# Side-chain substitutions in a nanobody against a nucleotidyl transferase domain

The target is a polymerase nucleotidyl transferase domain-containing protein from Methanosarcinales; the sequence used may represent one domain of it.

Target sequence: MIDKTAIRDKVVRRFLAEKMDIIVSKFNSEKLTLFGSHAWGTPTDESDIDLIIVSDVFNGQKFTGRMAQFLKEVWFSEHIDAICYTPEEFDRKKRENDTVNKAAKNGISII

Starting nanobody sequence: QVQLQESGGGLVQAGGSLRLSCAASGRTDDVNVMGWFRQAPGKEREFVAAVFLIFDITYNADSVKGRFTISRDNAKNTVSLQMNSLKPEDTAVYYCAAAERLSWKAEQYQYWGQGTQVTVSS

This is the structural model for those sequences.
């Protein structure tokens, strides 16, 4: 049922155990997707945890400030790359952007 | 199709314990979450606990934190809910549920058991 590689990813497991409550309570996430090497590759010790966060809380906020806001509330000891979209932006970007399309199709959909 | 079967419900005195089990069968390849909801008379189904199977991470509703523990048995495709320090307010039908993605909302779960009654007497 489950890929043993995903179960053994201690960094992602620790992140989700520590930060899910904050992500849900502060960002009311409609969707949380893990992508990149932790989802479909062979991560190294220096690999970022690559996330897409979809939430209406980002409405009215400049795109360039959203990652900083997210990392301020959801700070973690390892590097996080969080791409923050509203639902409408995500629907458009997954059609227009190859990286977002791949993440939507091949990522691990957590929420 | 995924079939879920609950067991372990019953009558218990306040302060007591029960252990619920849920076995999953059928085509479970797309099941990434298993969990429990409960429904008291006249109320909506409410989230109790879930495990995200890919990372073996568990989540509990605030109302049951410290008292209920969800766990999985990988060998049997089974999740269990250990319920300790039971209160009359825990009286409800408990439902096993399964989905592809984690959610605290019942409407986001695709597969459901028939439910098992838990009654906590004072």
């Amino acid at each position: 049922m489950i890929d043993k590689t995903a179960i053994r990813d201690k960094v992602v497991r620790r992140f989700l155990a520590e930060k899910m409550d904050i992500i849900v309570s502060k960002f009311n996430s409609e969707k949380l997707t893990l992508f990149g090497s932790h989802a479909w590759g062979t991560p190294t010790d220096e690999s970022d945890i690559d996330l897409i966060i979809v939430s209406d809380v980002f409405n009215g906020q400049k795109f360039t400030g959203r990652m900083a806001q997210f990392l301020k509330e959801v700070w973690f000891s390892e590097h996080i790359d969080a791409i923050c979209y509203t639902p409408e932006e995500f629907d458009r970007k997954k059609r227009e952007n190859d990286t977002v399309n791949k993440a939507a199709k091949n990522g691990i959909s957590i929420i | 199709q995924v079939q879920l079967q609950e067991s372990g419900g019953g009558l218990v005195q306040a302060g007591g314990s029960l252990r619920l089990s849920c076995a999953a069968s059928g085509r479970t390849d797309d099941v990434n979450v298993m969990g429990w909801f409960r429904q008291a008379p006249g109320k909506e189904r409410e989230f109790v606990a879930a495990v995200f199977l890919i990372f073996d991470i568990t989540y509990n509703a605030d109302s049951v934190k410290g008292r209920f523990t969800i766990s999985r048995d990988n060998a049997k495709n089974t999740v269990s809910l250990q319920m300790n320090s039971l209160k009359p307010e825990d009286t409800a039908v408990y439902y096993c549920a399964a989905a592809e993605r984690l959610s605290w909302k019942a409407e986001q779960y695709q597969y459901w058991g028939q439910g098992t009654q838990v009654t906590v007497s004072s």

Numbering is sequential along each chain and follows no antibody scheme. The site on the target comprises an N-terminal loop (including M1, I2, K4 and I7), a helical surface (V12, R13, L16, A17, M20, D21 and V24) and neighboring strands (K31, L34 and I108 to I111). The starting nanobody meets it mainly through the binding loops CDR2 and CDR3.

All structures and outcomes here come from computation, and none from measurement. Each mutant is made from the running best and compared with it.

1. R101W, in the nanobody's CDR3, is predicted to destabilize the complex greatly. The original arginine lies against target S109 and I111, close to the like charge of target K31. Tryptophan removes that possible repulsion, yet the model finds no reliable binding arrangement. A broad, rigid ring may fit this strand less well than a flexible chain does. The starting design remains the running best.

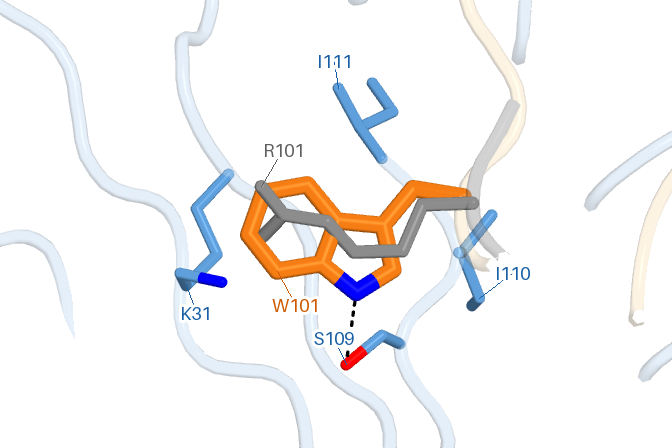
R101W beside target K31, S109, I110 and I111, with the old side chain gray, the new one orange and target residues blue. The close-ups each come from a single predicted structure, whose polar contacts are dashed; the text goes by what most predictions agree on, which may be fewer bonds.

2. I54L/F55Y/L102V gives a predicted gain and becomes the running best. In CDR2, I54 rested on target I2 and I108 and made a backbone hydrogen bond with I7, whereas L54 only grazes the target. Y55 keeps the contacts with target V12 and L16 and its backbone hydrogen bond to R13, but trades packing on A6, L34 and I108 for packing on R13. Nanobody F52 also loses I108. In CDR3, V102 preserves the main-chain hydrogen bond with target I110. These contacts do not readily explain the gain, and this mutant alone cannot assign it to one substitution.

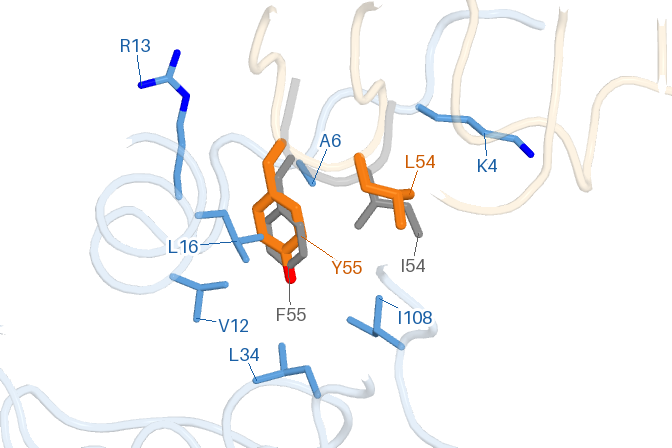
F55Y and I54L among target K4, A6, V12, R13, L16, L34 and I108.

3. D29S/Y55W underperforms badly in silico and is discarded. D29, in CDR1, bonded to target K4 through its backbone, which serine could in principle also do. Y55 sat against target V12, R13 and L16, where tryptophan may be too large. The mutant cannot be placed with confidence, so crowding is only a possible explanation.

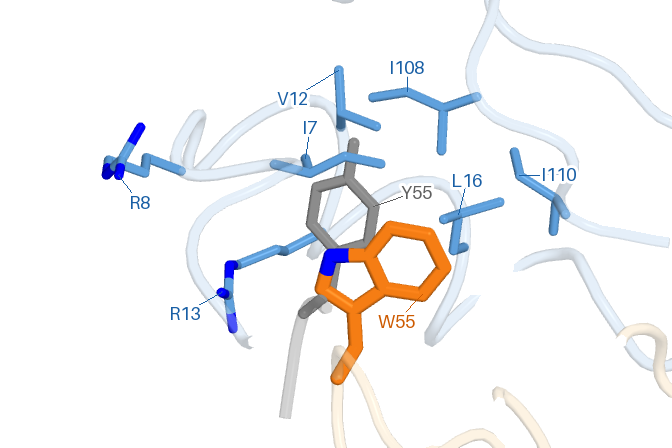
Y55W with target I7, V12, R13, L16 and I108.

4. D30N/L53T/L54Y brings a large predicted loss. Nanobody D30 had no stable contact, L53 lay against target I2, and L54 skimmed K4, A6, I7 and I108. Threonine offers I2 less nonpolar surface, and tyrosine may crowd the target's loop. With no dependable model of the complex, the effects cannot be separated. The running best stands.

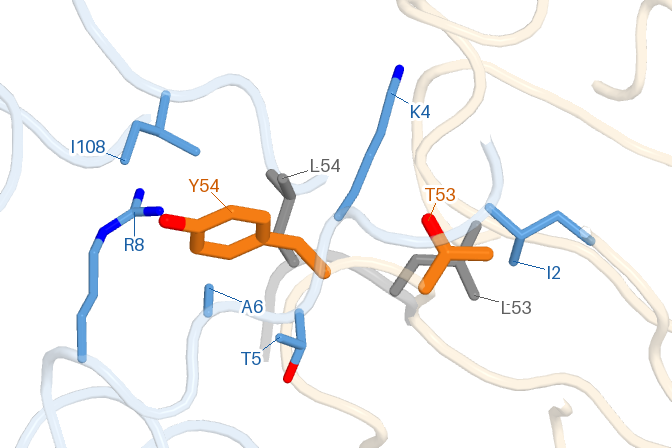
L54Y and L53T, laid onto the earlier design's pose, near target I2, K4, A6 and I108.

5. Y55F, a return to the starting residue, makes the nanobody less likely to bind, by the model. Phenylalanine retains the contacts with target V12, R13 and L16 and adds I7 and I108, so wider packing does not ensure a better result. The comparison isolates the tyrosine hydroxyl as useful, although it has no identified hydrogen-bond partner on the target. It may influence how the ring sits or suit a partly exposed position. Y55 stays.

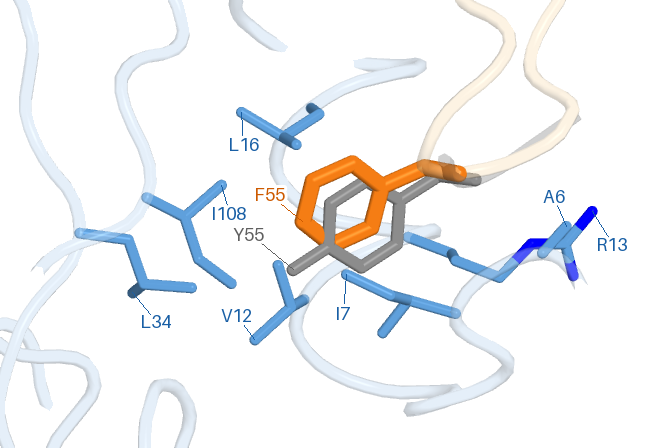
Y55F with target I7, V12, R13, L16, L34 and I108.

6. G26M/V31E/M34L, all in CDR1, is predicted to destabilize the complex severely and is not kept. G26 and V31 brushed target M1 and K4, respectively, while M34 rested on I2. Glutamate might have paired with the lysine, but no convincing complex emerges. Losing glycine's flexibility or reshaping the side chain at position 34 could disturb the nanobody loop.

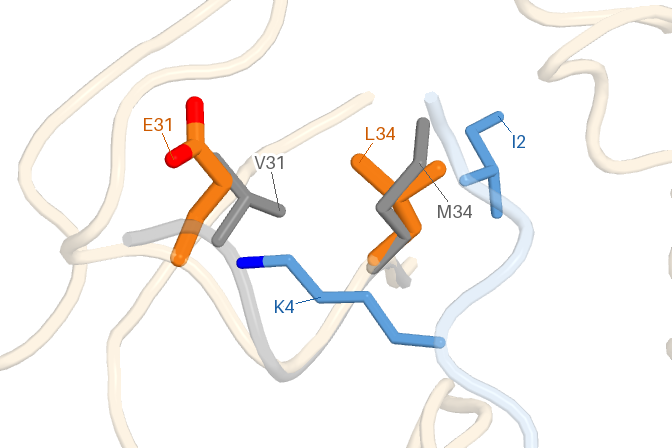
V31E and M34L, superimposed on the earlier design's pose, beside target I2 and K4.

7. F52P/L53F/Y59L falls far behind the running best in silico. These CDR2 residues lay against target I110, I2 and M20, respectively, and without them the model cannot settle on a binding mode. Proline removes an aromatic ring and constrains the backbone, phenylalanine adds bulk, and leucine has less reach than tyrosine. Any of these changes could contribute, and none is retained.

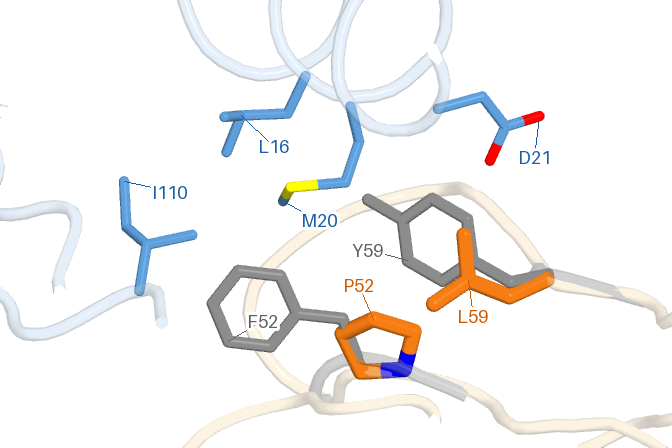
Y59L and F52P, laid onto the earlier design's pose, with target L16, M20, D21 and I110.

8. L54F produces a large predicted loss on its own. Leucine made only glancing contact with target K4, A6, I7 and I108, yet phenylalanine leaves the nanobody without a reliable placement. Light contact need not mean spare room: the space beside the target's loop may accept a branched aliphatic chain but not a ring. This would also fit mutant 4, which carried tyrosine here. L54 stays.

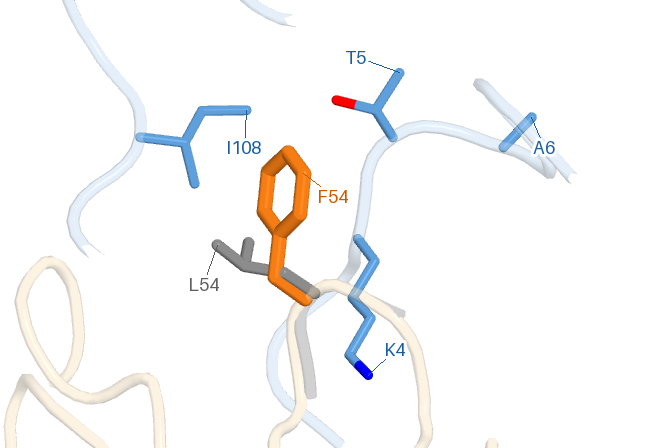
L54F beside target K4, T5, A6 and I108.

9. I57V, in CDR2, is predicted to stabilize the complex and becomes the running best. Valine is one carbon smaller than isoleucine but covers the same helical residues of the target, R13, L16 and A17. Nearby, nanobody Y55 gains contact with target I108. The smaller side chain plausibly lets CDR2 settle more comfortably between helix and strand.

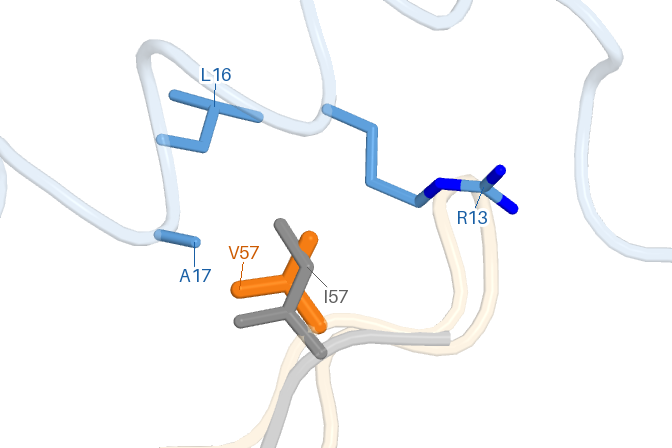
I57V against target R13, L16 and A17.

10. With Y55H/Y59L, the nanobody is far less likely to bind, by the model. Y55 lay against target V12, R13, L16 and I108, a largely nonpolar patch that may suit the smaller, more polar histidine poorly. Y59 rested on target M20 and hydrogen-bonded to the backbone of L16, a bond that a leucine side chain cannot make. No trustworthy structure shows which change matters more, and both are dropped.

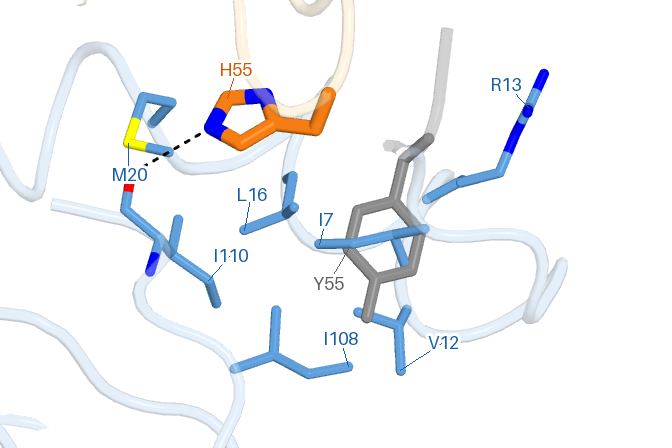
Y55H among target V12, R13, L16 and I108.

11. V31I/Y55F underperforms the running best in silico and is set aside. In CDR1, V31 grazed target I2 and K4, while I31 grazes only K4. At position 55, phenylalanine keeps target V12, L16 and I108, adds L34, and exchanges packing on R13 for a hydrogen bond from its own backbone. The result agrees with the preference for tyrosine in mutant 5, although V31I may contribute.

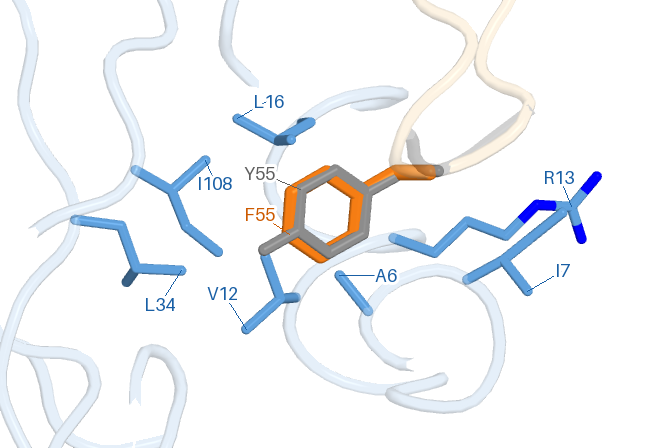
Y55F with target V12, R13, L16, L34 and I108.

12. D30S leads to a large predicted loss. Neither aspartate nor serine holds a steady contact with the target, but nanobody T28, M34 and L53 all lose their packing against target I2. The aspartate may therefore help to shape CDR1 so that its neighbors can gather around the target's N terminus. D30 is retained.

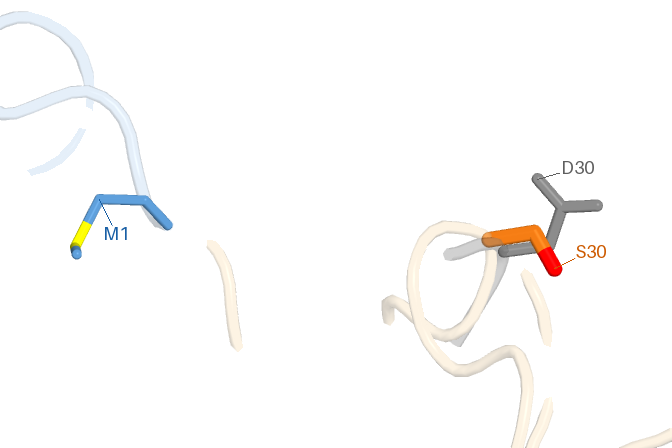
D30S shown with target M1.

13. D56R, in CDR2, is predicted to destabilize the complex. Aspartate lightly touched target R13, whereas arginine finds no lasting partner. Replacing a negative charge with a positive one near R13 is plausibly unfavorable. Nanobody T28, M34 and L53 again lose target I2, suggesting that the effect spreads beyond the substituted site. The running best is unchanged.

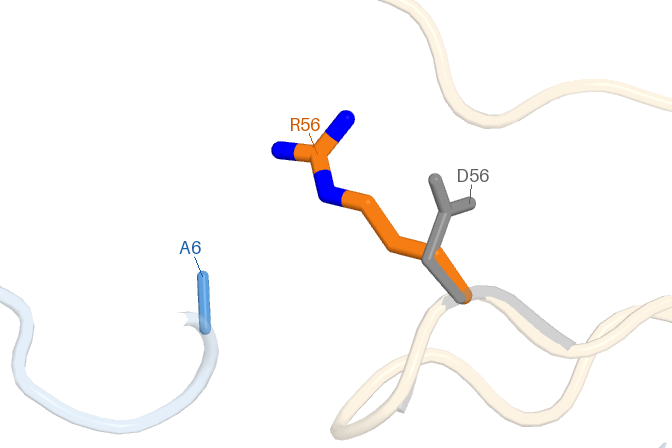
D56R shown with target A6.

14. Y59H/W104F underperforms by a wide margin in silico and is not carried forward. Nanobody Y59 and W104 both lay against target M20, with Y59 also bonding to the backbone of L16 and W104, in CDR3, reaching V24. Both rings become smaller, and histidine may be too short to preserve the hydrogen bond. The modelled complex is too uncertain to apportion the loss.

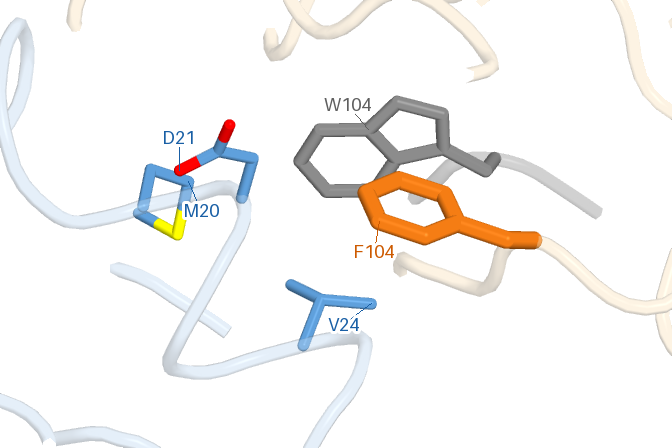
W104F near target M20, D21 and V24.

15. Y55N/R101L makes binding much less likely, by the model, and is rejected. Asparagine removes the ring that covered target V12, R13, L16 and I108. Leucine removes the positive charge near target K31, but also shortens the chain that lay along S109 and I111. No credible binding arrangement results. Both positions have already proved sensitive, so either could be responsible.

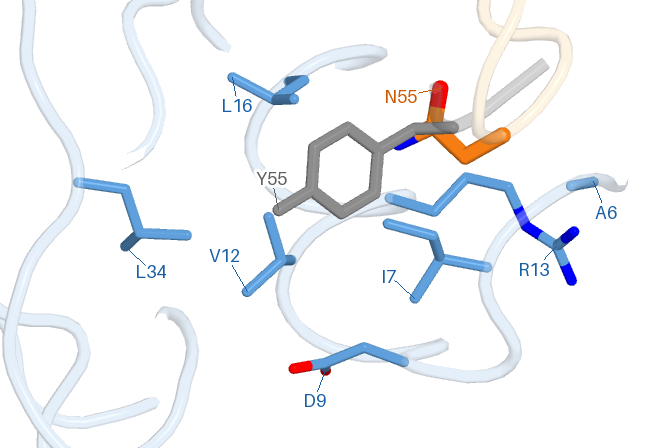
Y55N, superimposed on the earlier design's pose, among target I7, V12, R13, L16 and L34.

16. R101I incurs a large predicted loss. Isoleucine still rests on target S109 and I111 and eliminates the like-charge pairing with K31, so the local contacts do not explain the result. Elsewhere, nanobody T28, M34 and L53 lose target I2. Together with mutant 1, this suggests that arginine's length or polarity helps to maintain the overall binding geometry. R101 stays.

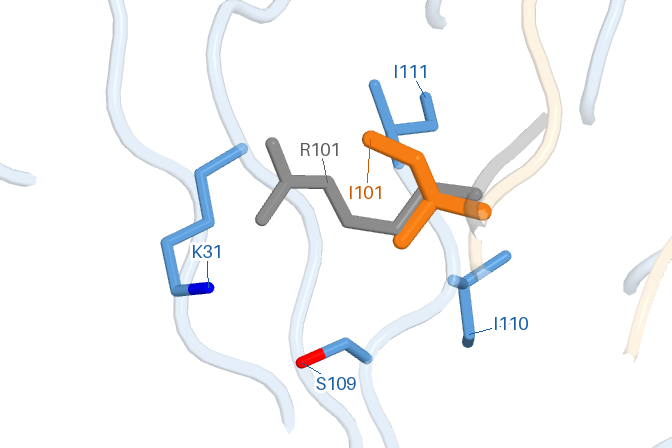
R101I beside target K31, S109, I110 and I111.

17. F52G/Y55N/D56W is predicted to destabilize the complex greatly, leaving the running best in place. F52 lay against target L16 and I110, and Y55 against V12, R13, L16 and I108. Both rings disappear, while a bulky tryptophan replaces the aspartate near target R13. The model cannot position this mutant reliably. Loss of CDR2's aromatic surface is a reasonable explanation, though no substitution is isolated.

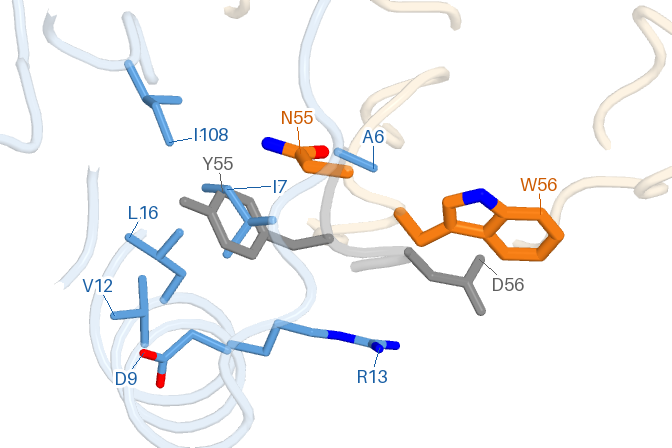
Y55N and D56W with target A6, I7, V12, R13, L16 and I108.

18. E100D/W104F, in CDR3, outperforms the running best in silico and replaces it. Position 100 has no steady target contact with either acid. F104 keeps target V24 but gives up M20, and nanobody R101 loses S109, so the contacts offer no clear reason for the gain. The shorter side chains may let CDR3 sit better. Because W104F also appeared in mutant 14, Y59H becomes the likelier cause of that loss, unless E100D compensates for the smaller ring here.

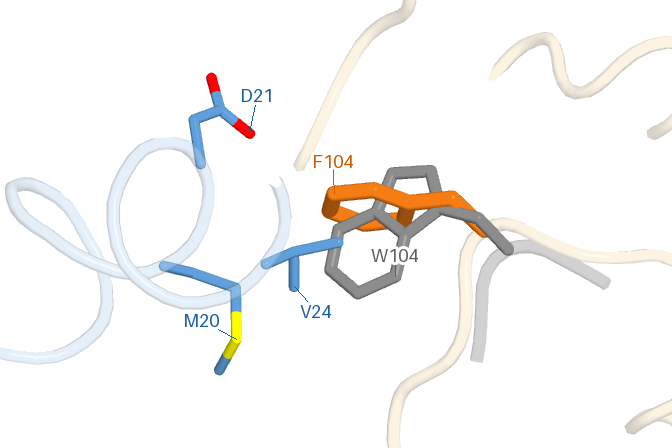
W104F beside target M20, D21 and V24.

The best design overall is mutant 18, which carries I54L/F55Y/I57V/E100D/L102V/W104F. It shows a large predicted gain over the starting nanobody, and its interface is modelled with moderate confidence.

Final nanobody sequence: QVQLQESGGGLVQAGGSLRLSCAASGRTDDVNVMGWFRQAPGKEREFVAAVFLLYDVTYNADSVKGRFTISRDNAKNTVSLQMNSLKPEDTAVYYCAAADRVSFKAEQYQYWGQGTQVTVSS

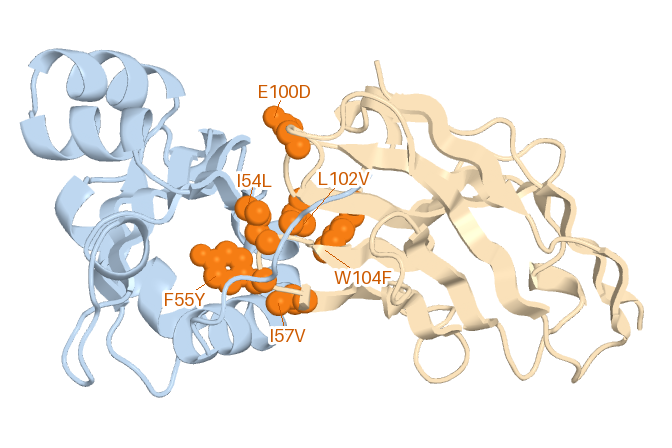
The whole final complex, with the target pale blue, the nanobody pale orange and the side chains that differ from the start as orange spheres.

Against this target, the predictions favor a CDR2 with closely fitted, largely hydrophobic side chains. Tyrosine at nanobody position 55 covers target I7, V12, R13, L16 and I108 and is preferred to phenylalanine. Valine is preferred to isoleucine at 57, against the helix. Position 54, whose backbone pairs with target I7 in the final model, suits an aliphatic residue. F52 on target L16 and I110, L53 on I2 and K4, and Y59 on M20 and the L16 backbone appear worth keeping, although they were changed only in combinations.

Around this center, the favored design holds the target's N-terminal loop with CDR1 residues T28, D29, N32 and M34 and framework residues R72 and N77, while framework K65 forms a salt bridge with target D21. In CDR3, it has arginine at 101 against target I111, a small hydrophobic residue at 102 that touches M20 and pairs with the backbone of I110, and an aromatic ring at 104 against V24, with F104 supported only in company with D100.

The predictions argue against aromatic rings at 54, arginine at 56, hydrophobic replacements for R101 and serine in place of D30, even though that aspartate has no steady target contact. Mutants with tryptophan, histidine or asparagine at 55 also fare poorly, though always alongside other substitutions. Overall, the models favor a close fit and preserved loop support over added bulk.